The starting design was a 119-residue nanobody (VHH) set against a DUF45 domain-containing protein from Thermoprotei, possibly a single domain of it.

Target sequence: MRDRSLESFKEVIKKILDAYRLQLGVDEDVKIKIRRYRTRAAFSNIKTKTIYINKELLDLGEETLKYLILHELIHIKLNTKYHNGEFHSILSRFISPEEITIIRRNISERLLKIKS

Starting design: QVKLEESGGGLVQAGRSLRLSCAASEHTSSINVMGWFRQAPGKERESVAVINLSTGFTSYADSVKGRFTISRDNAKKTLYLQMNSLKPEDTAVYYCAADGKGSRRSRSWGQGTQVTVSS

Computed backbone of the complex, before any changes:
Amino acid sequence: MRDRSLESFKEVIKKILDAYRLQLGVDEDVKIKIRRYRTRAAFSNIKTKTIYINKELLDLGEETLKYLILHELIHIKLNTKYHNGEFHSILSRFISPEEITIIRRNISERLLKIKS
Amino acid sequence: QVKLEESGGGLVQAGRSLRLSCAASEHTSSINVMGWFRQAPGKERESVAVINLSTGFTSYADSVKGRFTISRDNAKKTLYLQMNSLKPEDTAVYYCAADGKGSRRSRSWGQGTQVTVSS
């Protein structure tokens, strides 16, 4: 049961990733790894072009997945871990600050529950 | 190599609608994602909308959300952009783009179609 659910999320994530790769002009292949974390929502390894997504966040809805993937893909596109002006300029083209606030709150609430 | 041809551009008054089409030919089974981009005079090319052809997943630039709709013809690899409530700021050359499947992307571009929105 969990394997089928995880496989379904992997397919959704790949579809979102491939769409954003076109939108951002990211030509390189980008790997997705899904791992369980207590305090991290997602992160990326820029050298290996790998995005890590917290398994505990997969069922928070498509908008959360879009945000996590886009956020990390921008780091790969810009080849930097910093949230500089260009990072924010790209992110704001696709997700409004109001939406980001709601998404981040939902992520924080889920991560607090995992601690129990 | 995927070949892309845009059509449907033209001159239109603000507040009205246009529908752009993009016909894909050759190697169409290898297409994973398609999208619309635009470039206004003196500006960089920007993404407008994208669709993943296998699931229908879409993403829009915030500036066009609620006004533009990307879609596809199920029987053909024809991409559409329905543009409602047009503004002078939407004036640009609109380009269709496609990414193929595989580890290294081979992006194809159309030649563009001009959209001009008069006030």

Every structure and effect on binding described here came from computation, not experiment. Numbering is sequential along each chain and follows no antibody scheme.

The binder sat along the target helix spanning K14 to Q23. Binder V33, F37, V50 and F57 made hydrophobic contacts around target A19 and L22, while binder S47 and S59 hydrogen-bonded to target Q23. In CDR3, R105 and R107 formed salt bridges with target D18 and D27, respectively, and framework residues D62 and K65 reached a second patch around target F94. Each mutant was compared with the parent sequence, meaning the best design at that point.

## Mutant 1: position 32

The mutation was N to M at position 32, in CDR1, where the asparagine had hydrogen-bonded to target D18. The prediction was that, were the binder to take it on, binding would weaken, so the parent sequence stayed. The mutant could not be placed reliably on the target. Methionine's side chain cannot donate that hydrogen bond, which may have contributed.

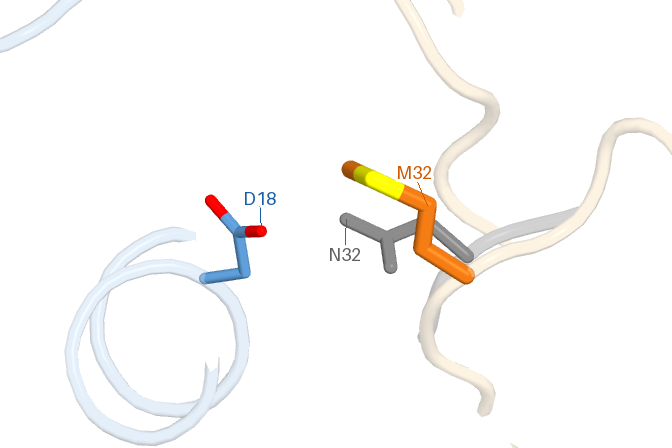
N to M at position 32 beside target D18, with the old side chain in gray, the new one in orange and target residues in blue. In every panel, a dashed line is a polar contact in that particular model; only those that persist from model to model count as bonds in the text.

## Mutant 2: position 59

Binder S59, in CDR2, had hydrogen-bonded to target Q23. Carrying S to G at position 59, the binder formed a weaker predicted interaction than the parent sequence, and the mutation was dropped. Its pose was uncertain. Glycine removed the hydroxyl and may also have loosened the backbone.

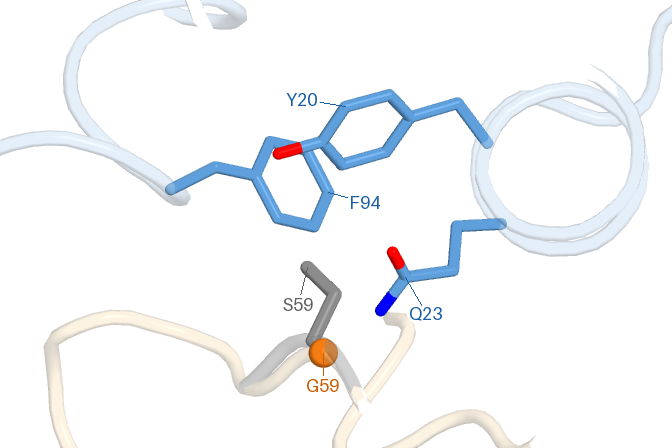
S to G at position 59, with target Y20, Q23 and F94.

## Mutant 3: position 33

V to A at position 33 changed a CDR1 residue that had rested against target D18, A19 and L22. In the screen, it was predicted to weaken binding greatly and was not kept. No dependable pose emerged, but alanine was probably too small to cover this part of the helix.

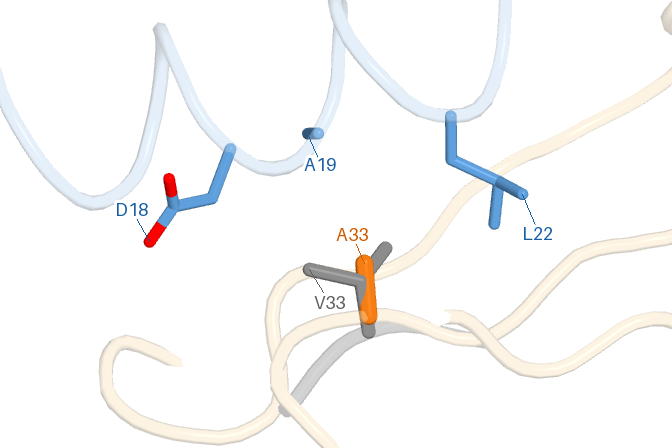
V to A at position 33, overlaid on the parent pose, with target D18, A19 and L22.

## Mutant 4: position 50

V to I at position 50 altered a CDR2 contact with target A19, L22 and Q23. The computed effect on target engagement was a large reduction, and valine stayed. The mutant's contacts could not be assigned with confidence. The valine may already have filled the space, leaving no room for another carbon.

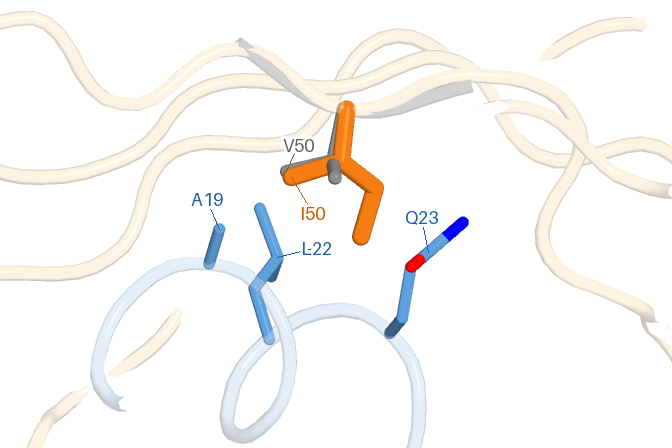
V to I at position 50, overlaid on the parent pose, with target A19, L22 and Q23.

## Mutant 5: position 97

The binder received A to W at position 97, at the base of CDR3, where alanine had only grazed target L22. The predicted outcome was a steep decline in binding, and the mutation was discarded. The model gave no trustworthy arrangement of the complex. The bulky indole plausibly crowded the interface or the binder's own fold.

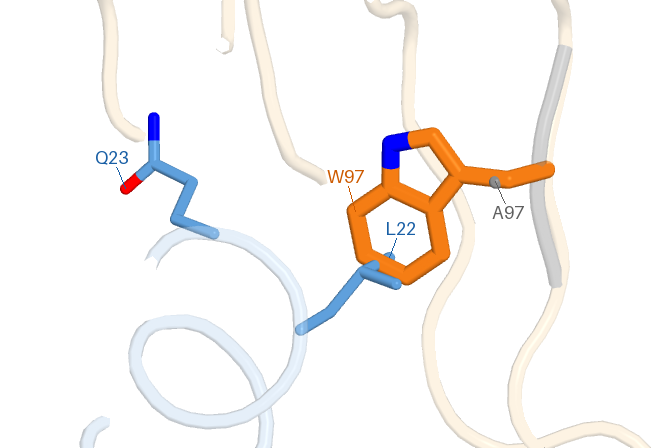
A to W at position 97, overlaid on the parent pose, with target L22 and Q23.

## Mutant 6: position 57

F to T at position 57 replaced a CDR2 ring that had lain against target I16, A19 and K66. Were the binder to adopt it, the expected result would be a large loss of binding, so phenylalanine remained. The pose was unresolved. Threonine probably could not span the nonpolar surface that the ring had covered.

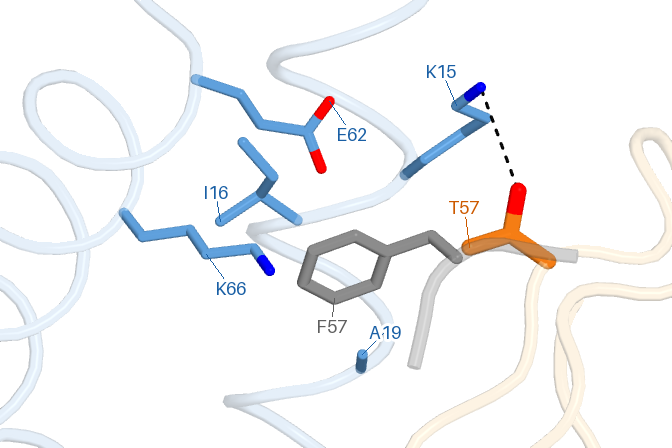
F to T at position 57, with target K15, I16, A19, E62 and K66.

## Mutant 7: position 107

Binder R107 had hydrogen-bonded to the backbone of target R21, leaned on target L22 and paired with target D27. With R to Y at position 107, the modelled interaction was far weaker than that of the parent sequence, which was retained. No reliable pose was found. Tyrosine lacks the charge for a salt bridge, and its rigid ring may have fitted poorly.

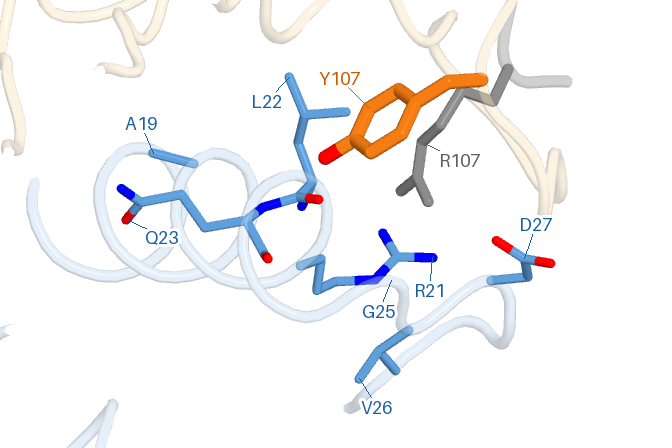
R to Y at position 107, overlaid on the parent pose, with target residues including R21, L22 and D27.

## Mutant 8: position 34

M to I at position 34 changed a CDR1 residue in only marginal contact with target L22. The screen predicted much stronger binding, and this mutant became the parent sequence.

I34 remained just as marginal a contact. Elsewhere, binder F37 gained packing against target Q23, while binder N52 and S54 lost their hydrogen bonds to target K15. These contacts did not readily explain the gain. The branched side chain may have acted from within the binder, adjusting how neighboring residues were presented.

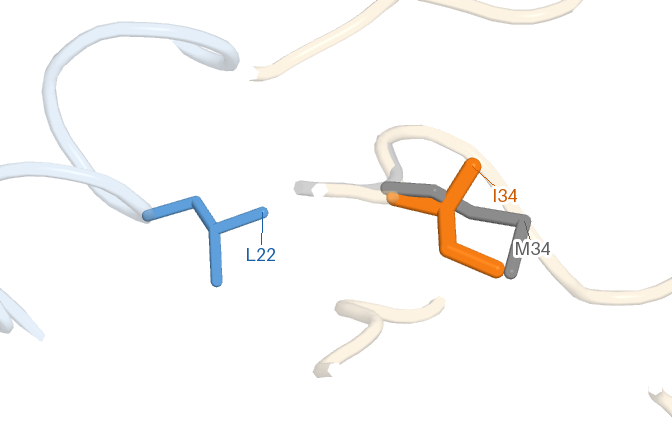
M to I at position 34, with target L22.

## Mutant 9: position 55

T to D at position 55 altered a CDR2 residue that had rested on target K15. Predicted target engagement improved, and the mutation joined I34 in the parent sequence. D55 kept the packing and added a salt bridge to target K15, while binder R105 gained packing against target D18 and D27. Placing a carboxylate beside the positive lysine was the likely benefit.

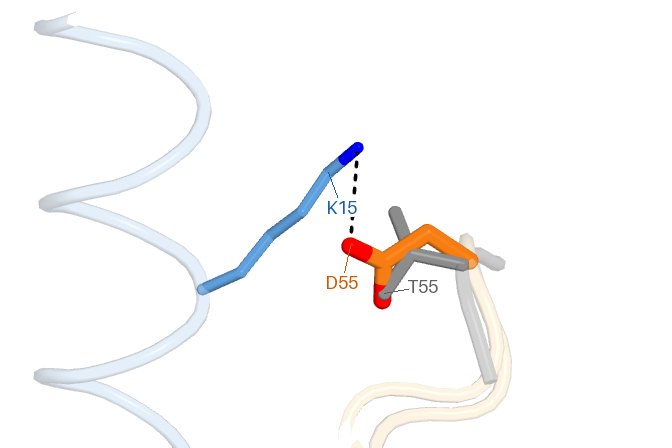
T to D at position 55, with target K15.

## Mutant 10: position 107

The mutation was R to G at position 107, where arginine had contacted target R21, L22, G25 and D27. The computed outcome was a sharp decline in binding, and arginine stayed. The mutant had no well-defined placement. Losing the side chain presumably removed the salt bridge, hydrogen bond and packing together.

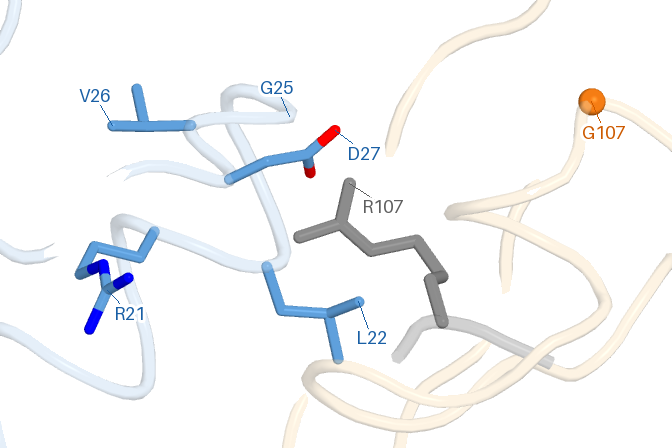
R to G at position 107, overlaid on the parent pose, with target R21, L22, G25, V26 and D27.

## Mutant 11: position 34

I to M at position 34 restored the starting residue where isoleucine had brushed target L22. Were the binder to revert, predicted binding would fall greatly, so I34 was kept. Methionine also barely reached target L22, but binder S103 lost its backbone hydrogen bond to target R21, and binder R105 lost its backbone hydrogen bond and packing with target D27. This suggested that I34 helped indirectly, perhaps by positioning CDR3.

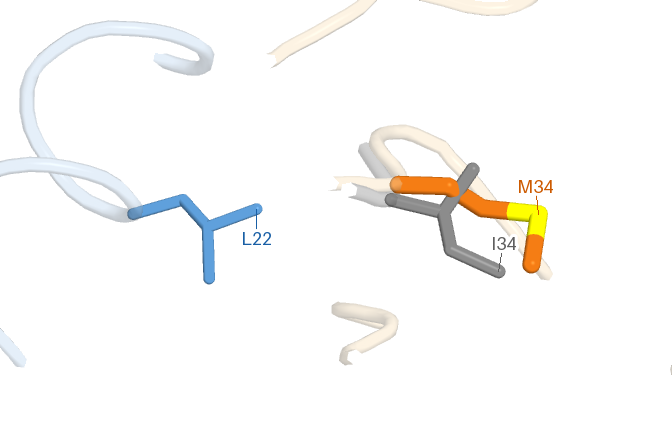
I to M at position 34, with target L22.

## Mutant 12: position 57

In the parent sequence, F57 lay against target I16, A19, E62 and K66. Carrying F to S at position 57, the binder formed a much weaker predicted interaction, and the mutation was dropped. S57 only skimmed target K15, and CDR3 lost contacts with target R21 and D27. As with threonine, a small polar side chain seemed unable to replace the broad ring.

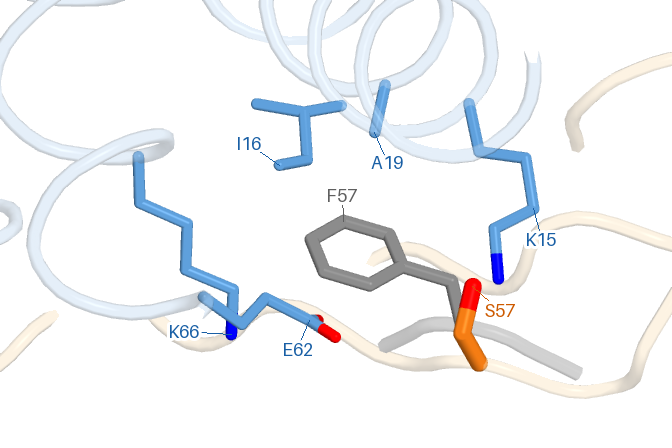
F to S at position 57, with target K15, I16, A19, E62 and K66.

## Mutant 13: position 54

S to Y at position 54 changed a CDR2 residue that had lightly touched target K15. It was predicted to weaken binding severely and was not carried forward. Y54 found no lasting target contact, binder N52 lost its packing on target K15, and binder R105 lost its backbone hydrogen bond to target D27. The large ring may have displaced the loop while offering nothing in return.

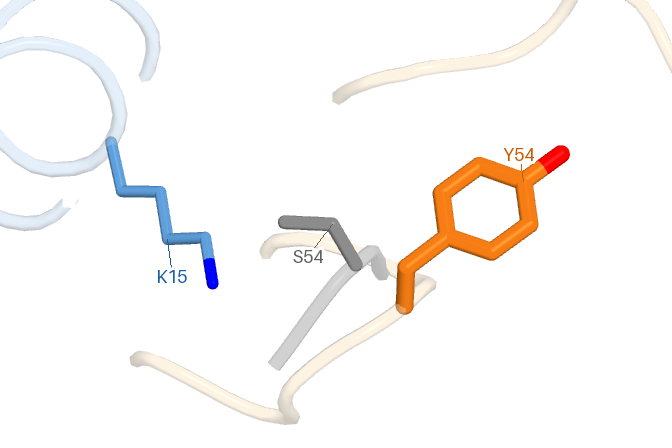
S to Y at position 54, with target K15.

## Mutant 14: position 32

N to Y at position 32 replaced the asparagine hydrogen-bonded to target D18. Modelled engagement was greatly reduced, and the parent sequence stood. Y32 both hydrogen-bonded to and lay against target D18, but binder V33, N52 and F57 lost packing on target A19, K15 and E62, respectively. Together with the methionine result, this suggested that the site needed a compact side chain and that a hydrogen bond alone was insufficient.

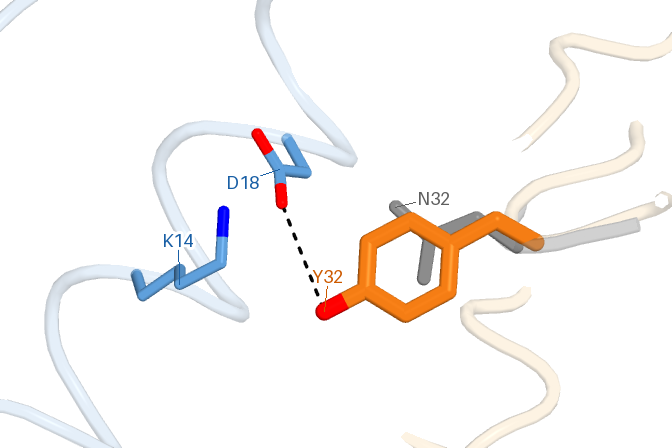
N to Y at position 32, with target K14 and D18.

## Mutant 15: position 52

The binder received N to V at position 52, in CDR2, where asparagine had touched target K15 but no longer hydrogen-bonded to it. The predicted outcome was improved binding, and V52 entered the parent sequence alongside I34 and D55.

Valine contacted both K15 and A19 of the target, and binder F57 gained packing on target K15. In exchange, binder V33, F57 and R105 lost packing on target A19, E62 and D18, respectively. A small nonpolar group probably suited the lysine's hydrocarbon stem and the alanine's methyl better than an amide did.

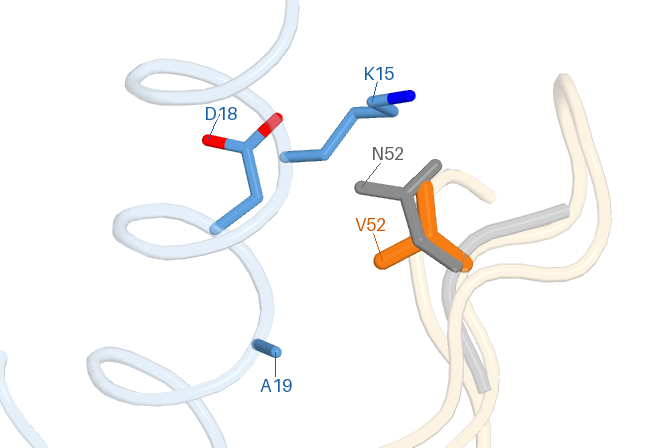
N to V at position 52, with target K15, D18 and A19.

## Mutant 16: position 105

The mutation was R to P at position 105. The arginine had formed a salt bridge with target D18, rested on target R21 and shared a backbone hydrogen bond with target D27, while lying near the positive charges of target K14 and R21. Were the binder to take on proline, predicted binding would be about the same, so the parent sequence was left unchanged.

P105 scarcely reached target R21. Binder F57 regained contact with target E62, and binder V52 lost contact with target A19. Relief of charge repulsion may have offset the loss of arginine's favorable contacts.

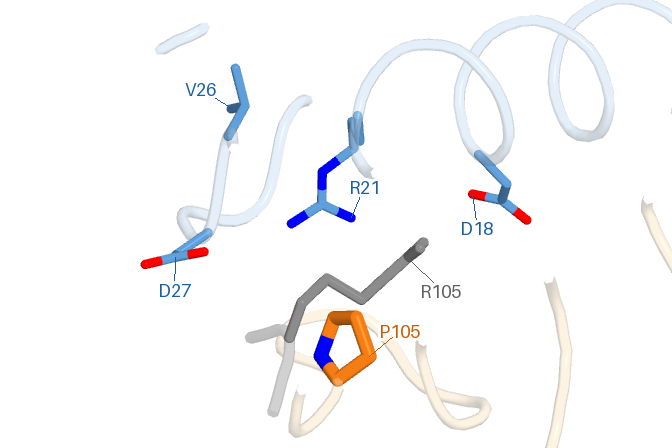
R to P at position 105, with target D18, R21, V26 and D27.

## Mutant 17: position 107

Binder R107 had linked the target's R21 backbone, L22, G25 and D27. With R to L at position 107, the computed interaction was weaker than that of the parent sequence, and arginine was retained.

L107 made only a glancing contact with target L22, and binder D99 and S103 lost contacts with target L22 and R21, respectively. Binder R105, however, gained a salt bridge to target D27 and hydrogen bonds to the backbones of target R21 and V26. This partial takeover may explain why leucine cost less than tyrosine or glycine had in earlier parent sequences.

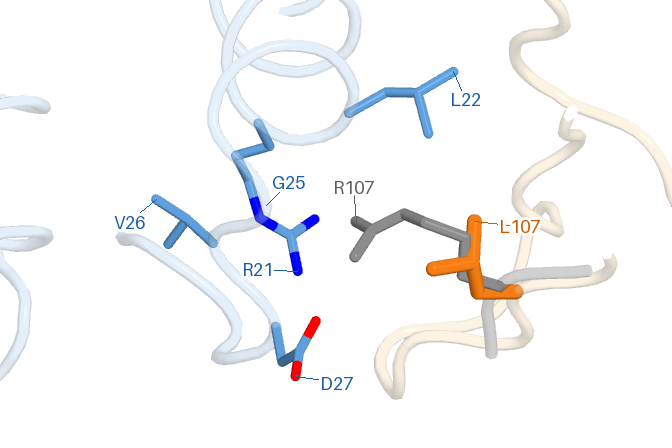
R to L at position 107, with target R21, L22, G25, V26 and D27.

## Mutant 18: position 33

V to I at position 33 lengthened a side chain that had sat against target D18 and L22. The screen predicted much weaker binding, and valine stayed. I33 contacted target A19 and L22, while binder V52 lost its packing on target K15 and A19, and binder D99 lost contact with target L22. Since alanine had also fared badly, the site appeared closely sized for valine.

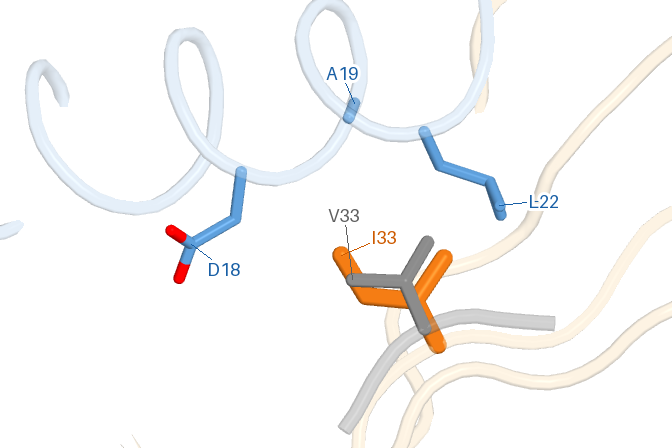
V to I at position 33, with target D18, A19 and L22.

## Final design

The best design carried M to I at position 34, N to V at position 52 and T to D at position 55. It was predicted to bind far better than the starting design, and its interface was modelled with confidence.

Final sequence: QVKLEESGGGLVQAGRSLRLSCAASEHTSSINVIGWFRQAPGKERESVAVIVLSDGFTSYADSVKGRFTISRDNAKKTLYLQMNSLKPEDTAVYYCAADGKGSRRSRSWGQGTQVTVSS

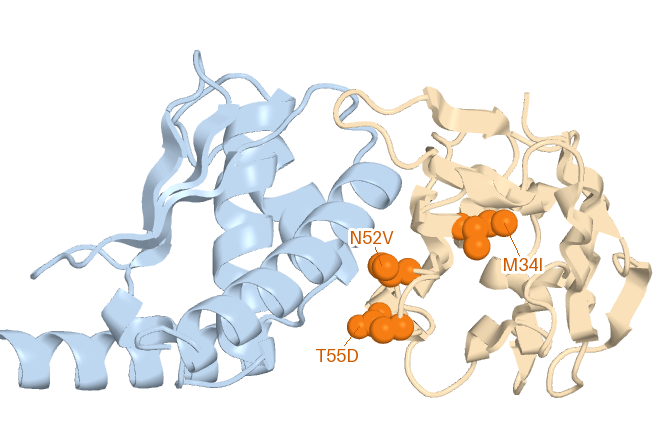
The whole final complex, with the target in pale blue, the binder in pale orange and side chains that differ from the start as orange spheres.

## What the predictions favored

The predictions favored a closely fitted hydrophobic surface over target K15, I16, A19 and L22, built from valines at binder positions 33, 50 and 52 and phenylalanine at 57. Isoleucine was strongly preferred to methionine at binder position 34, despite hardly meeting the target.

Around that surface, they favored matched polar partners: binder D55 for target K15, binder N32 for target D18, binder S59 for target Q23, and binder R107 for target D27 and the R21 backbone. Binder position 105 tolerated proline despite arginine's many contacts. Framework residues F37, S47, D62 and K65 also met the target, but their importance was not tested.

The mutations to avoid in the binder, by these predictions, were added bulk at positions 32, 33, 50, 54 or 97, trimmed side chains at 33, 57 or 59, and loss of the arginine at 107.